User: The target is an ImmA/IrrE family metallo-endopeptidase from Sporosarcina.

Target sequence: MTYRQVIYHQNQTEAYVYQLLSEMNIHHPLQLNMFDISNRLGVYLYLYPGNSRGVIDGEEKYIFLNKDLSRPELQQDFGHEMHHVLHHAGDQRKMHPLFIQMQEWQANKFMYELCVPTFMLHKTNLPLDKKDAVRLICVLFNVTPKFAAERLNRYYQKLSTINLLQGGA

Starting binder: MSEEIIKKLVEILKKVKEEIKKSKDGKLSEEEVEKVLVKIAKVVKKTGYQVTFDLTLKKVGLLIIKPDGSEIFIDPEN

The predicted pose of the binder on its target:
Amino acid sequence: MTYRQVIYHQNQTEAYVYQLLSEMNIHHPLQLNMFDISNRLGVYLYLYPGNSRGVIDGEEKYIFLNKDLSRPELQQDFGHEMHHVLHHAGDQRKMHPLFIQMQEWQANKFMYELCVPTFMLHKTNLPLDKKDAVRLICVLFNVTPKFAAERLNRYYQKLSTINLLQGGA
Amino acid sequence: MSEEIIKKLVEILKKVKEEIKKSKDGKLSEEEVEKVLVKIAKVVKKTGYQVTFDLTLKKVGLLIIKPDGSEIFIDPEN
Repeated sequence: MTYRQVIYHQNQTEAYVYQLLSEMNIHHPLQLNMFDISNRLGVYLYLYPGNSRGVIDGEEKYIFLNKDLSRPELQQDFGHEMHHVLHHAGDQRKMHPLFIQMQEWQANKFMYELCVPTFMLHKTNLPLDKKDAVRLICVLFNVTPKFAAERLNRYYQKLSTINLLQGGA
Repeated sequence: MSEEIIKKLVEILKKVKEEIKKSKDGKLSEEEVEKVLVKIAKVVKKTGYQVTFDLTLKKVGLLIIKPDGSEIFIDPEN
């Protein structure tokens, strides 16, 4: 019998990614396959010798990933570009710099959630030691140590905020 | 892979090679790269293969990796 003493409320990005992955019947980190996900979402995924980019051409969506990246880096770039092809209108080359910065901020939030979903972290028995927790996330989710550390920091910051509001409110 | 698909890919690669030769720095602009990638992808998606593009300055070619791991290299010089 498992107790839950803290109520975790999903934000919009967390809820969107949860619904997206659940509709694909993806519940475990081993199922986070970028070719399978792209295929199910109707996004064409390719590797090429250049900077990763997402392209919308009419109703067709393309992701071209830098073939020279490591597997963790490819996974992270996939998450970033997936947000762009799913949610962004217009050519960034023709946009105001502040609007581009906002789109990149939103893409980074999506990237962290898609690569290391909150609902999968909830199921993970994370070690108390930060270095060990980061290592486990790298192994389970196939992301870089820097990425895992930032994701873990965001996760614990939200948990800490929830404890303050529920305990102090 | 059909002979028609290979012919279309060769034609695209020949045009890319000519555009690179005309450029002073041996590079396509970012917009030109994007257009070439989409053209190649539109032809290749009909095969269902995963592909890696090899658009280098010295040799422009297309490497196609089949699901079984075998490779096809398309050389526009042939």

Model: Every structure and every effect on binding here is a computed prediction, not a measurement.

User: Binder E30, in helix 2, forms a salt bridge with target R53. Give me a call on E30K: keep, cut, or indifferent?

Model: Cut; predicted binding worsens. K30 only grazes target R53, and binder E34 loses its salt bridge to target R93. Reversing the charge probably turns attraction into repulsion.

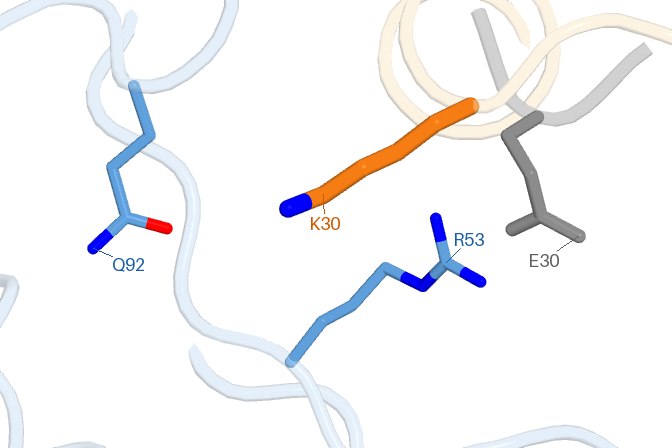
E30K beside target R53 and Q92, with the old side chain gray, the new one orange and target residues blue. Throughout, dashed lines are the polar contacts of just the one model drawn; the description keeps to bonds found in a majority of the models.

User: Along that helix, E30 pairs with target R53, E31 rests on target R93, and L37 on target Y48 and F64. What's the verdict on E30N, E31D and L37K together?

Model: Unfavourable, with much weaker predicted binding. No reliable bound arrangement emerges. Putting lysine against an aromatic patch could be costly, but the swaps cannot be separated.

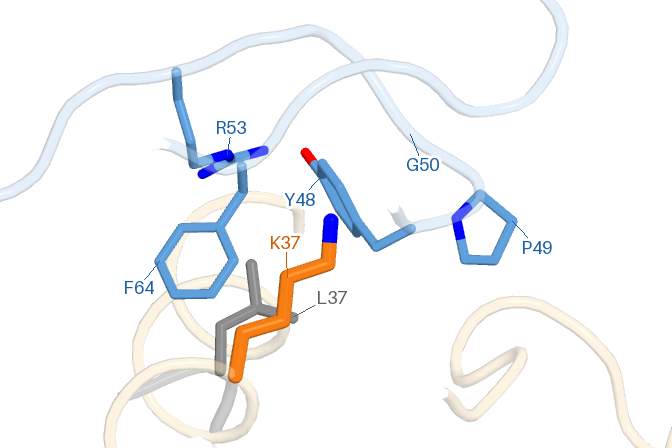
L37K, laid onto the earlier design's pose, with target Y48, P49, G50, R53 and F64.

User: Q50, in the binder's first strand, lies against target F35. Is Q50D a good idea or a bad idea for binding?

Model: Bad idea; modelled binding drops. D50 makes no lasting target contact, probably because aspartate is shorter and its charge suits an aromatic ring poorly.

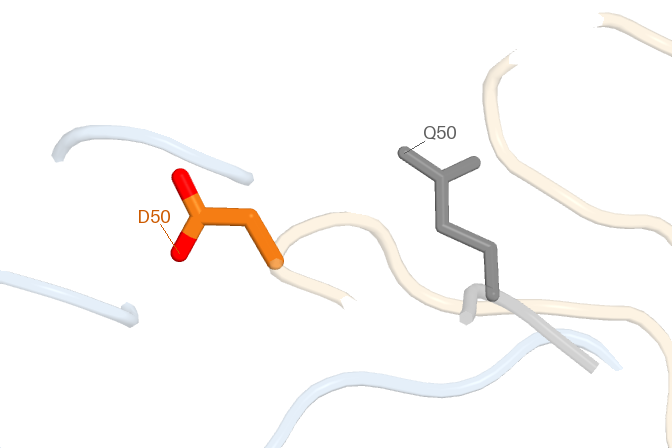
Q50D, with the old binder laid onto the new pose and no target residue close enough to draw.

User: Binder E31 touches target R93, V38 in helix 2 meets target V55, D57 and Y62, and L55 in strand 1 grazes target P49. How does a candidate with E31S, V38D and L55V compare with the running best?

Model: It falls far short in predicted affinity and cannot be placed reliably. D38 would trade nonpolar packing for a negative charge beside target D57, a plausible cause, though that swap is not isolated.

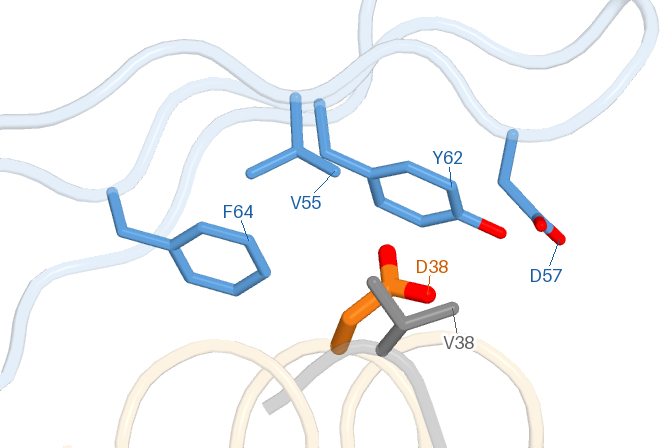
V38D, laid onto the earlier design's pose, with target V55, D57, Y62 and F64.

User: In helix 2, E31 touches target R93, V44 brushes target Y46, and K45 lies on target Y44 while pairing with target E60. Keep, cut, or indifferent on E31D, V44E and K45P?

Model: Cut; computed binding worsens sharply, and the binder's placement is uncertain. Proline cannot make the salt bridge and may disrupt the helix, though the other swaps could contribute.

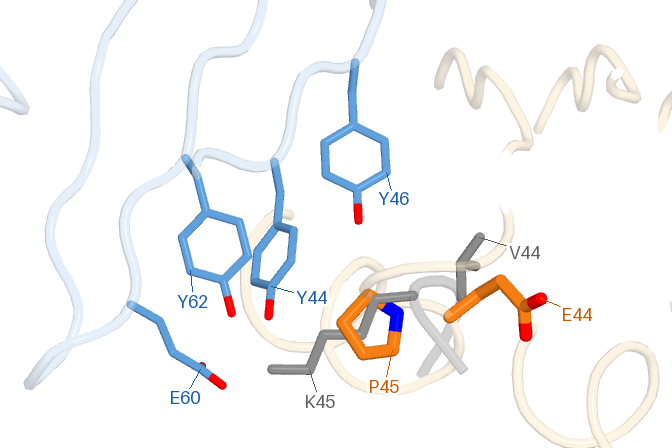
K45P and V44E with target Y44, Y46, E60 and Y62.

User: Binder L55 hardly reaches target P49. What's the verdict on L55F?

Model: Favourable: predicted binding improves, and this becomes the running best. F55 settles against target Y48. Binder T52 gains contact with target L47, D54 meets target K67, and E30 adds a backbone hydrogen bond to target R53. The larger ring may help seat the strand.

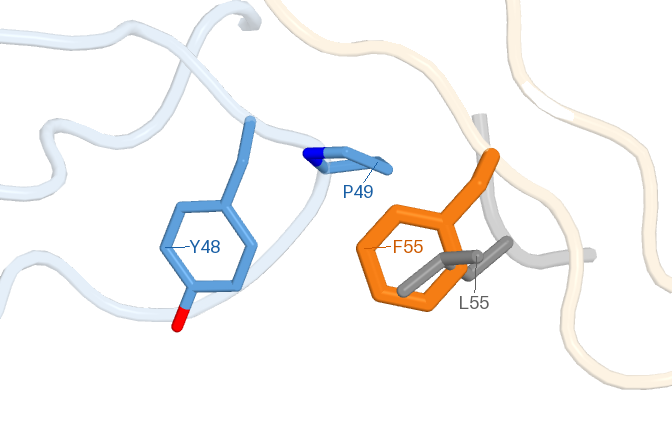
L55F with target Y48 and P49.

User: V33, in helix 2, skims target Y48 and R53. K45 meets target Y44 and E60 and now hydrogen-bonds to target Y62, while L62, in strand 2, has no consistent target contact. Are V33L, K45R and L62A a good idea or a bad one?

Model: Bad idea; predicted binding drops. Each new residue behaves like its predecessor, so their own contacts don't explain it. Elsewhere, binder T52 leaves target L47, F53 leaves target Y46, and E30 loses its backbone hydrogen bond, suggesting an indirect effect.

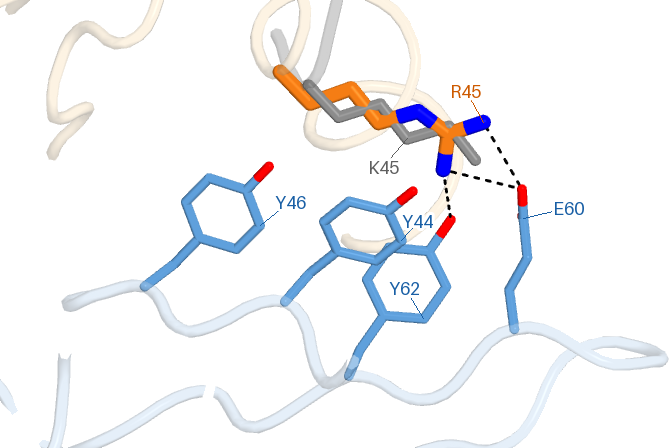
K45R with target Y44, Y46, E60 and Y62.

User: Binder E31 now only brushes target R93, A41 in helix 2 nestles among target Y46, Y62 and F64, and Q50 touches target F35. How does combining E31K, A41G and Q50E compare with the running best?

Model: It falls far short in computed affinity, with no dependable bound structure. Glycine might loosen the helix and leave a gap among the rings, but the charge changes could also matter.

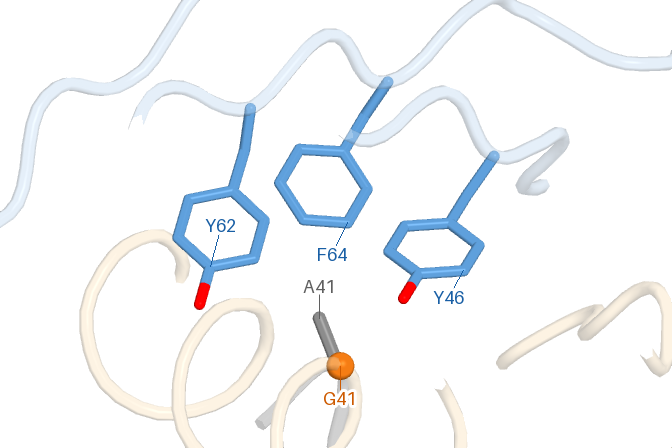
A41G with target Y46, Y62 and F64.

User: On strand 1, T52 contacts target L47, D54 target K67, and F55 target Y48. Give me a call on T52I, D54I and F55L.

Model: Keep; predicted binding improves greatly, making this the running best. I52 lies against target L47 and K67, and I54 against target K67, while the restored L55 just grazes target P49. Binder K42 gains a salt bridge to target E60, and V44 meets target Y46. Isoleucine favours strands and can cover the nonpolar stem of lysine, which may explain the gain, though no swap is tested alone here.

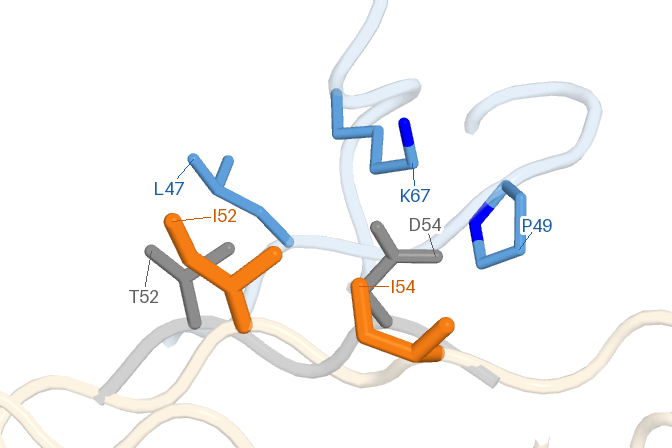
T52I and D54I with target L47, P49 and K67.

User: With binder L55 again skimming target P49, what's the verdict on L55P?

Model: Unfavourable, with much weaker modelled binding. P55 does sit against target P49, but binder T56 loses its contact there, and V51 loses its backbone hydrogen bond with target L47. Proline probably distorts the strand pairing.

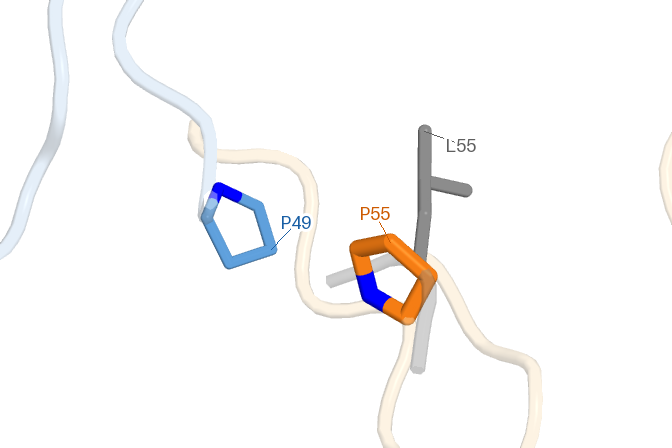
L55P with target P49.

User: Binder L37 touches target Y48 and F64, Q50 target F35, and I52 target L47 and K67. L37F, Q50W and I52Y: good idea or bad?

Model: Bad idea; expected binding drops steeply, and no trustworthy pose appears. The added rings may crowd the interface, but the share of each is unclear.

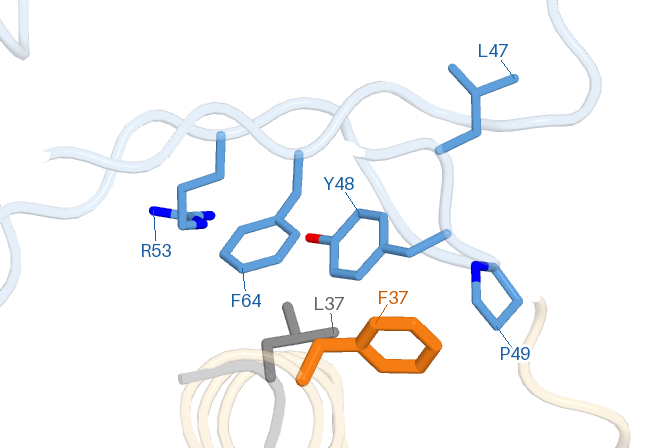
L37F with target L47, Y48, P49, R53 and F64.

User: E34, in helix 2, rests on target V55. How does E34W compare with the running best?

Model: It falls far short in predicted affinity. W34 reaches target Y48, R53, V55 and F64, but binder V38 loses target V55, A41 loses target F64, and E30 loses its backbone hydrogen bond. The bulky ring seems to gain contacts by displacing its neighbours.

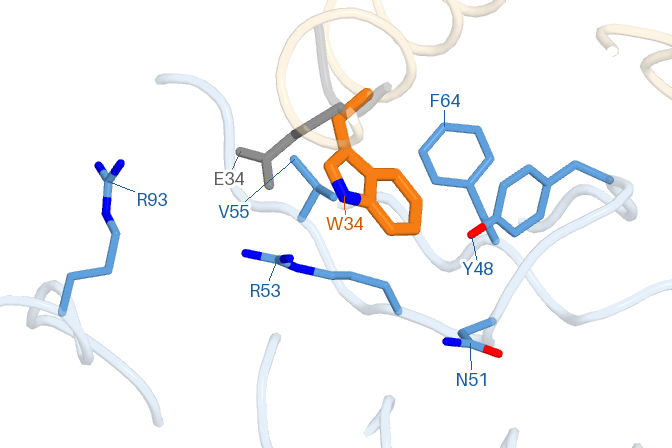
E34W with target Y48, N51, R53, V55, F64 and R93.

User: Binder K45 lies along target Y44 and forms a salt bridge with target E60. Keep, cut, or indifferent on K45F?

Model: Cut; computed binding worsens greatly. F45 still touches target Y44, but the salt bridge is gone. Binder V44 also leaves target Y46, and Q50 leaves target F35. Lysine probably fits because it offers both a nonpolar stem and a charged tip.

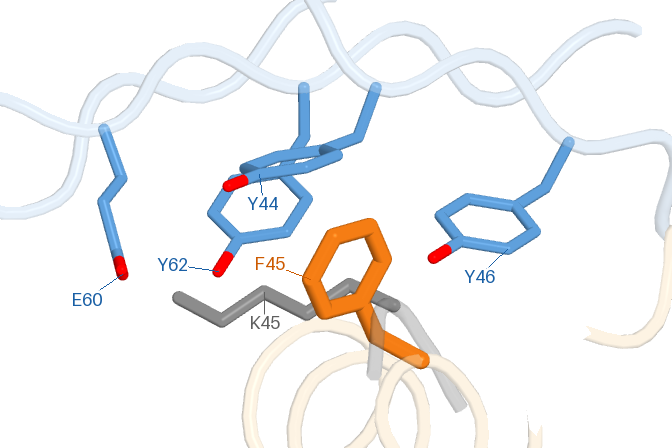
K45F with target Y44, Y46, E60 and Y62.

User: Binder E34 meets target V55, A41 target Y46, Y62 and F64, and Q50 target F35. What's the verdict on E34V, A41T and Q50I?

Model: Unfavourable, with far weaker predicted binding. V34 touches target Y48 and F64, T41 touches target Y44 and Y62 and hydrogen-bonds to target Y46, and I50 finds no stable partner. The binder shifts, separating L37 from target Y48 and breaking E30's bonds to target R53. Extra bulk at 41 might drive the shift, though any of the swaps could contribute.

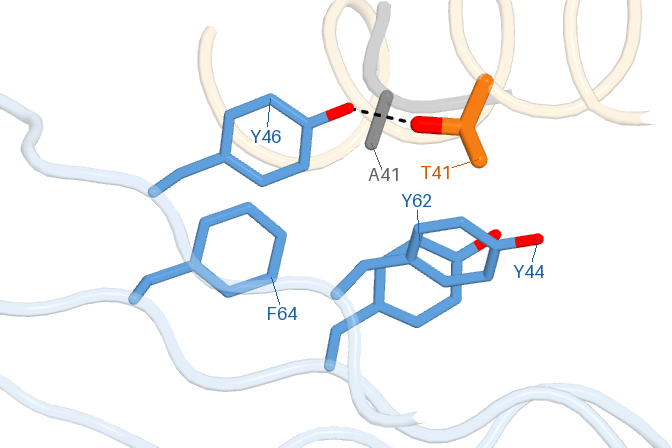
A41T with target Y44, Y46, Y62 and F64.

User: Binder L37 sits against target Y48 and F64. Is L37A a good idea or a bad one?

Model: Neither, really. Predicted binding holds about steady, and the running best keeps L37. A37 touches the same rings. Binder V33 gains target Y48 and E34 gains target R53, while V38 loses target V55 and D57, so gains and losses may cancel.

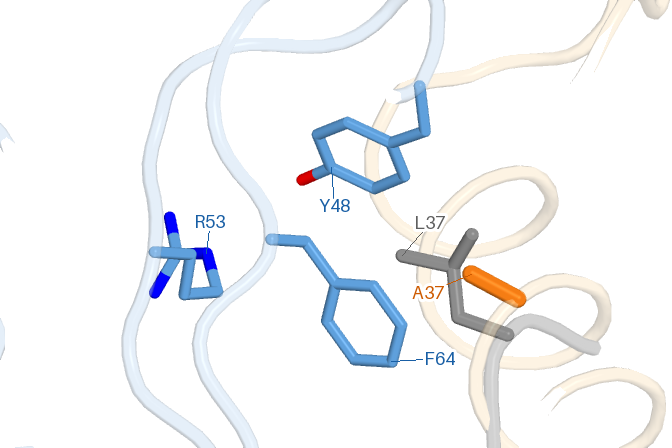
L37A with target Y48, R53 and F64.

User: From that same L37, on target Y48 and F64, how does L37F alone compare with the running best?

Model: It falls far short in modelled affinity. F37 keeps both contacts and adds target P49, but binder F53 loses target F64 and K42 loses its salt bridge to target E60. The site apparently tolerates a smaller side chain better than a bulky ring.

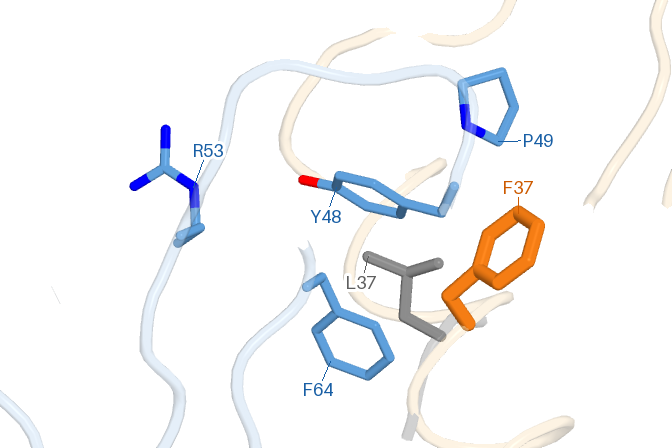
L37F with target Y48, P49, R53 and F64.

User: Binder A41 is tucked among target Y46, Y62 and F64. Give me a call on A41I.

Model: Cut; predicted binding worsens sharply, with no credible placement of the binder. Isoleucine is probably too large for the space between those rings.

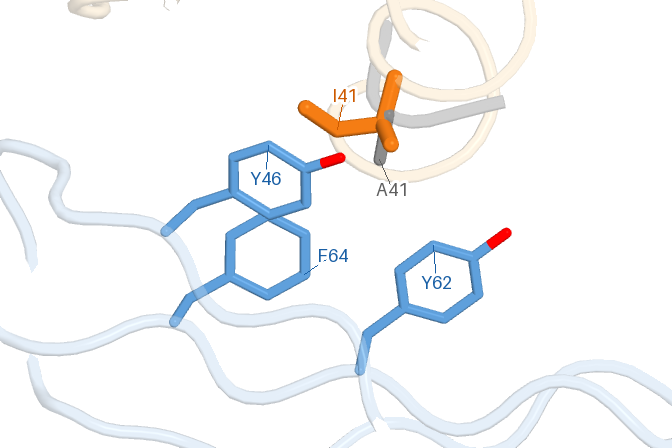
A41I with target Y46, Y62 and F64.

User: Which design is best overall?

Model: The candidate carrying T52I and D54I, with position 55 back at its original leucine. It is predicted to bind far better than the start, with a confidently modelled interface.

Final binder: MSEEIIKKLVEILKKVKEEIKKSKDGKLSEEEVEKVLVKIAKVVKKTGYQVIFILTLKKVGLLIIKPDGSEIFIDPEN

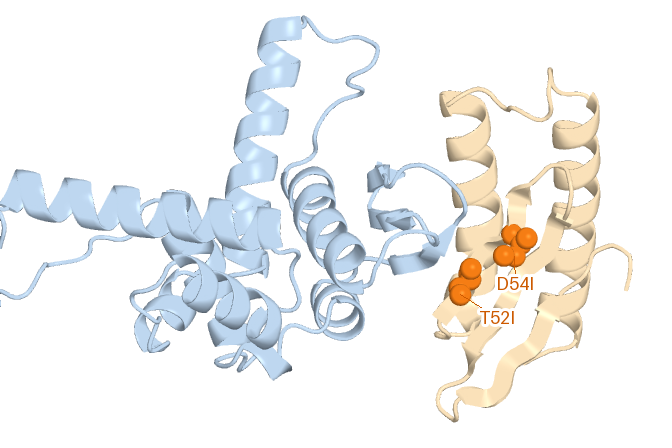
The final complex, with the target pale blue, the binder pale orange and the side chains changed by T52I and D54I as orange spheres.

User: What does this target want from a binder?

Model: The predictions favour a paired strand beside a closely fitted helix. On the strand, binder V51 and F53 make backbone hydrogen bonds with target L47 and together cover target Y46, Y48 and F64. Branched nonpolar residues at 52 and 54 appear to suit the surface around target L47 and K67, and glutamine at 50 reaches target F35. Phenylalanine at 55 helps the starting design, but is untested alongside the isoleucines.

On the helix, they favour modest nonpolar side chains against the target's aromatic patch: alanine at 41, valine at 38, and leucine or alanine at 37. Complementary charges flank these, with binder E30 facing target R53, K42 facing target D57 and E60, and K45 facing target E60.

They disfavour bulky replacements at binder positions 34, 37 and 41, charge reversal at 30, loss of the positive charge at 45, aspartate at 50 and proline at 55.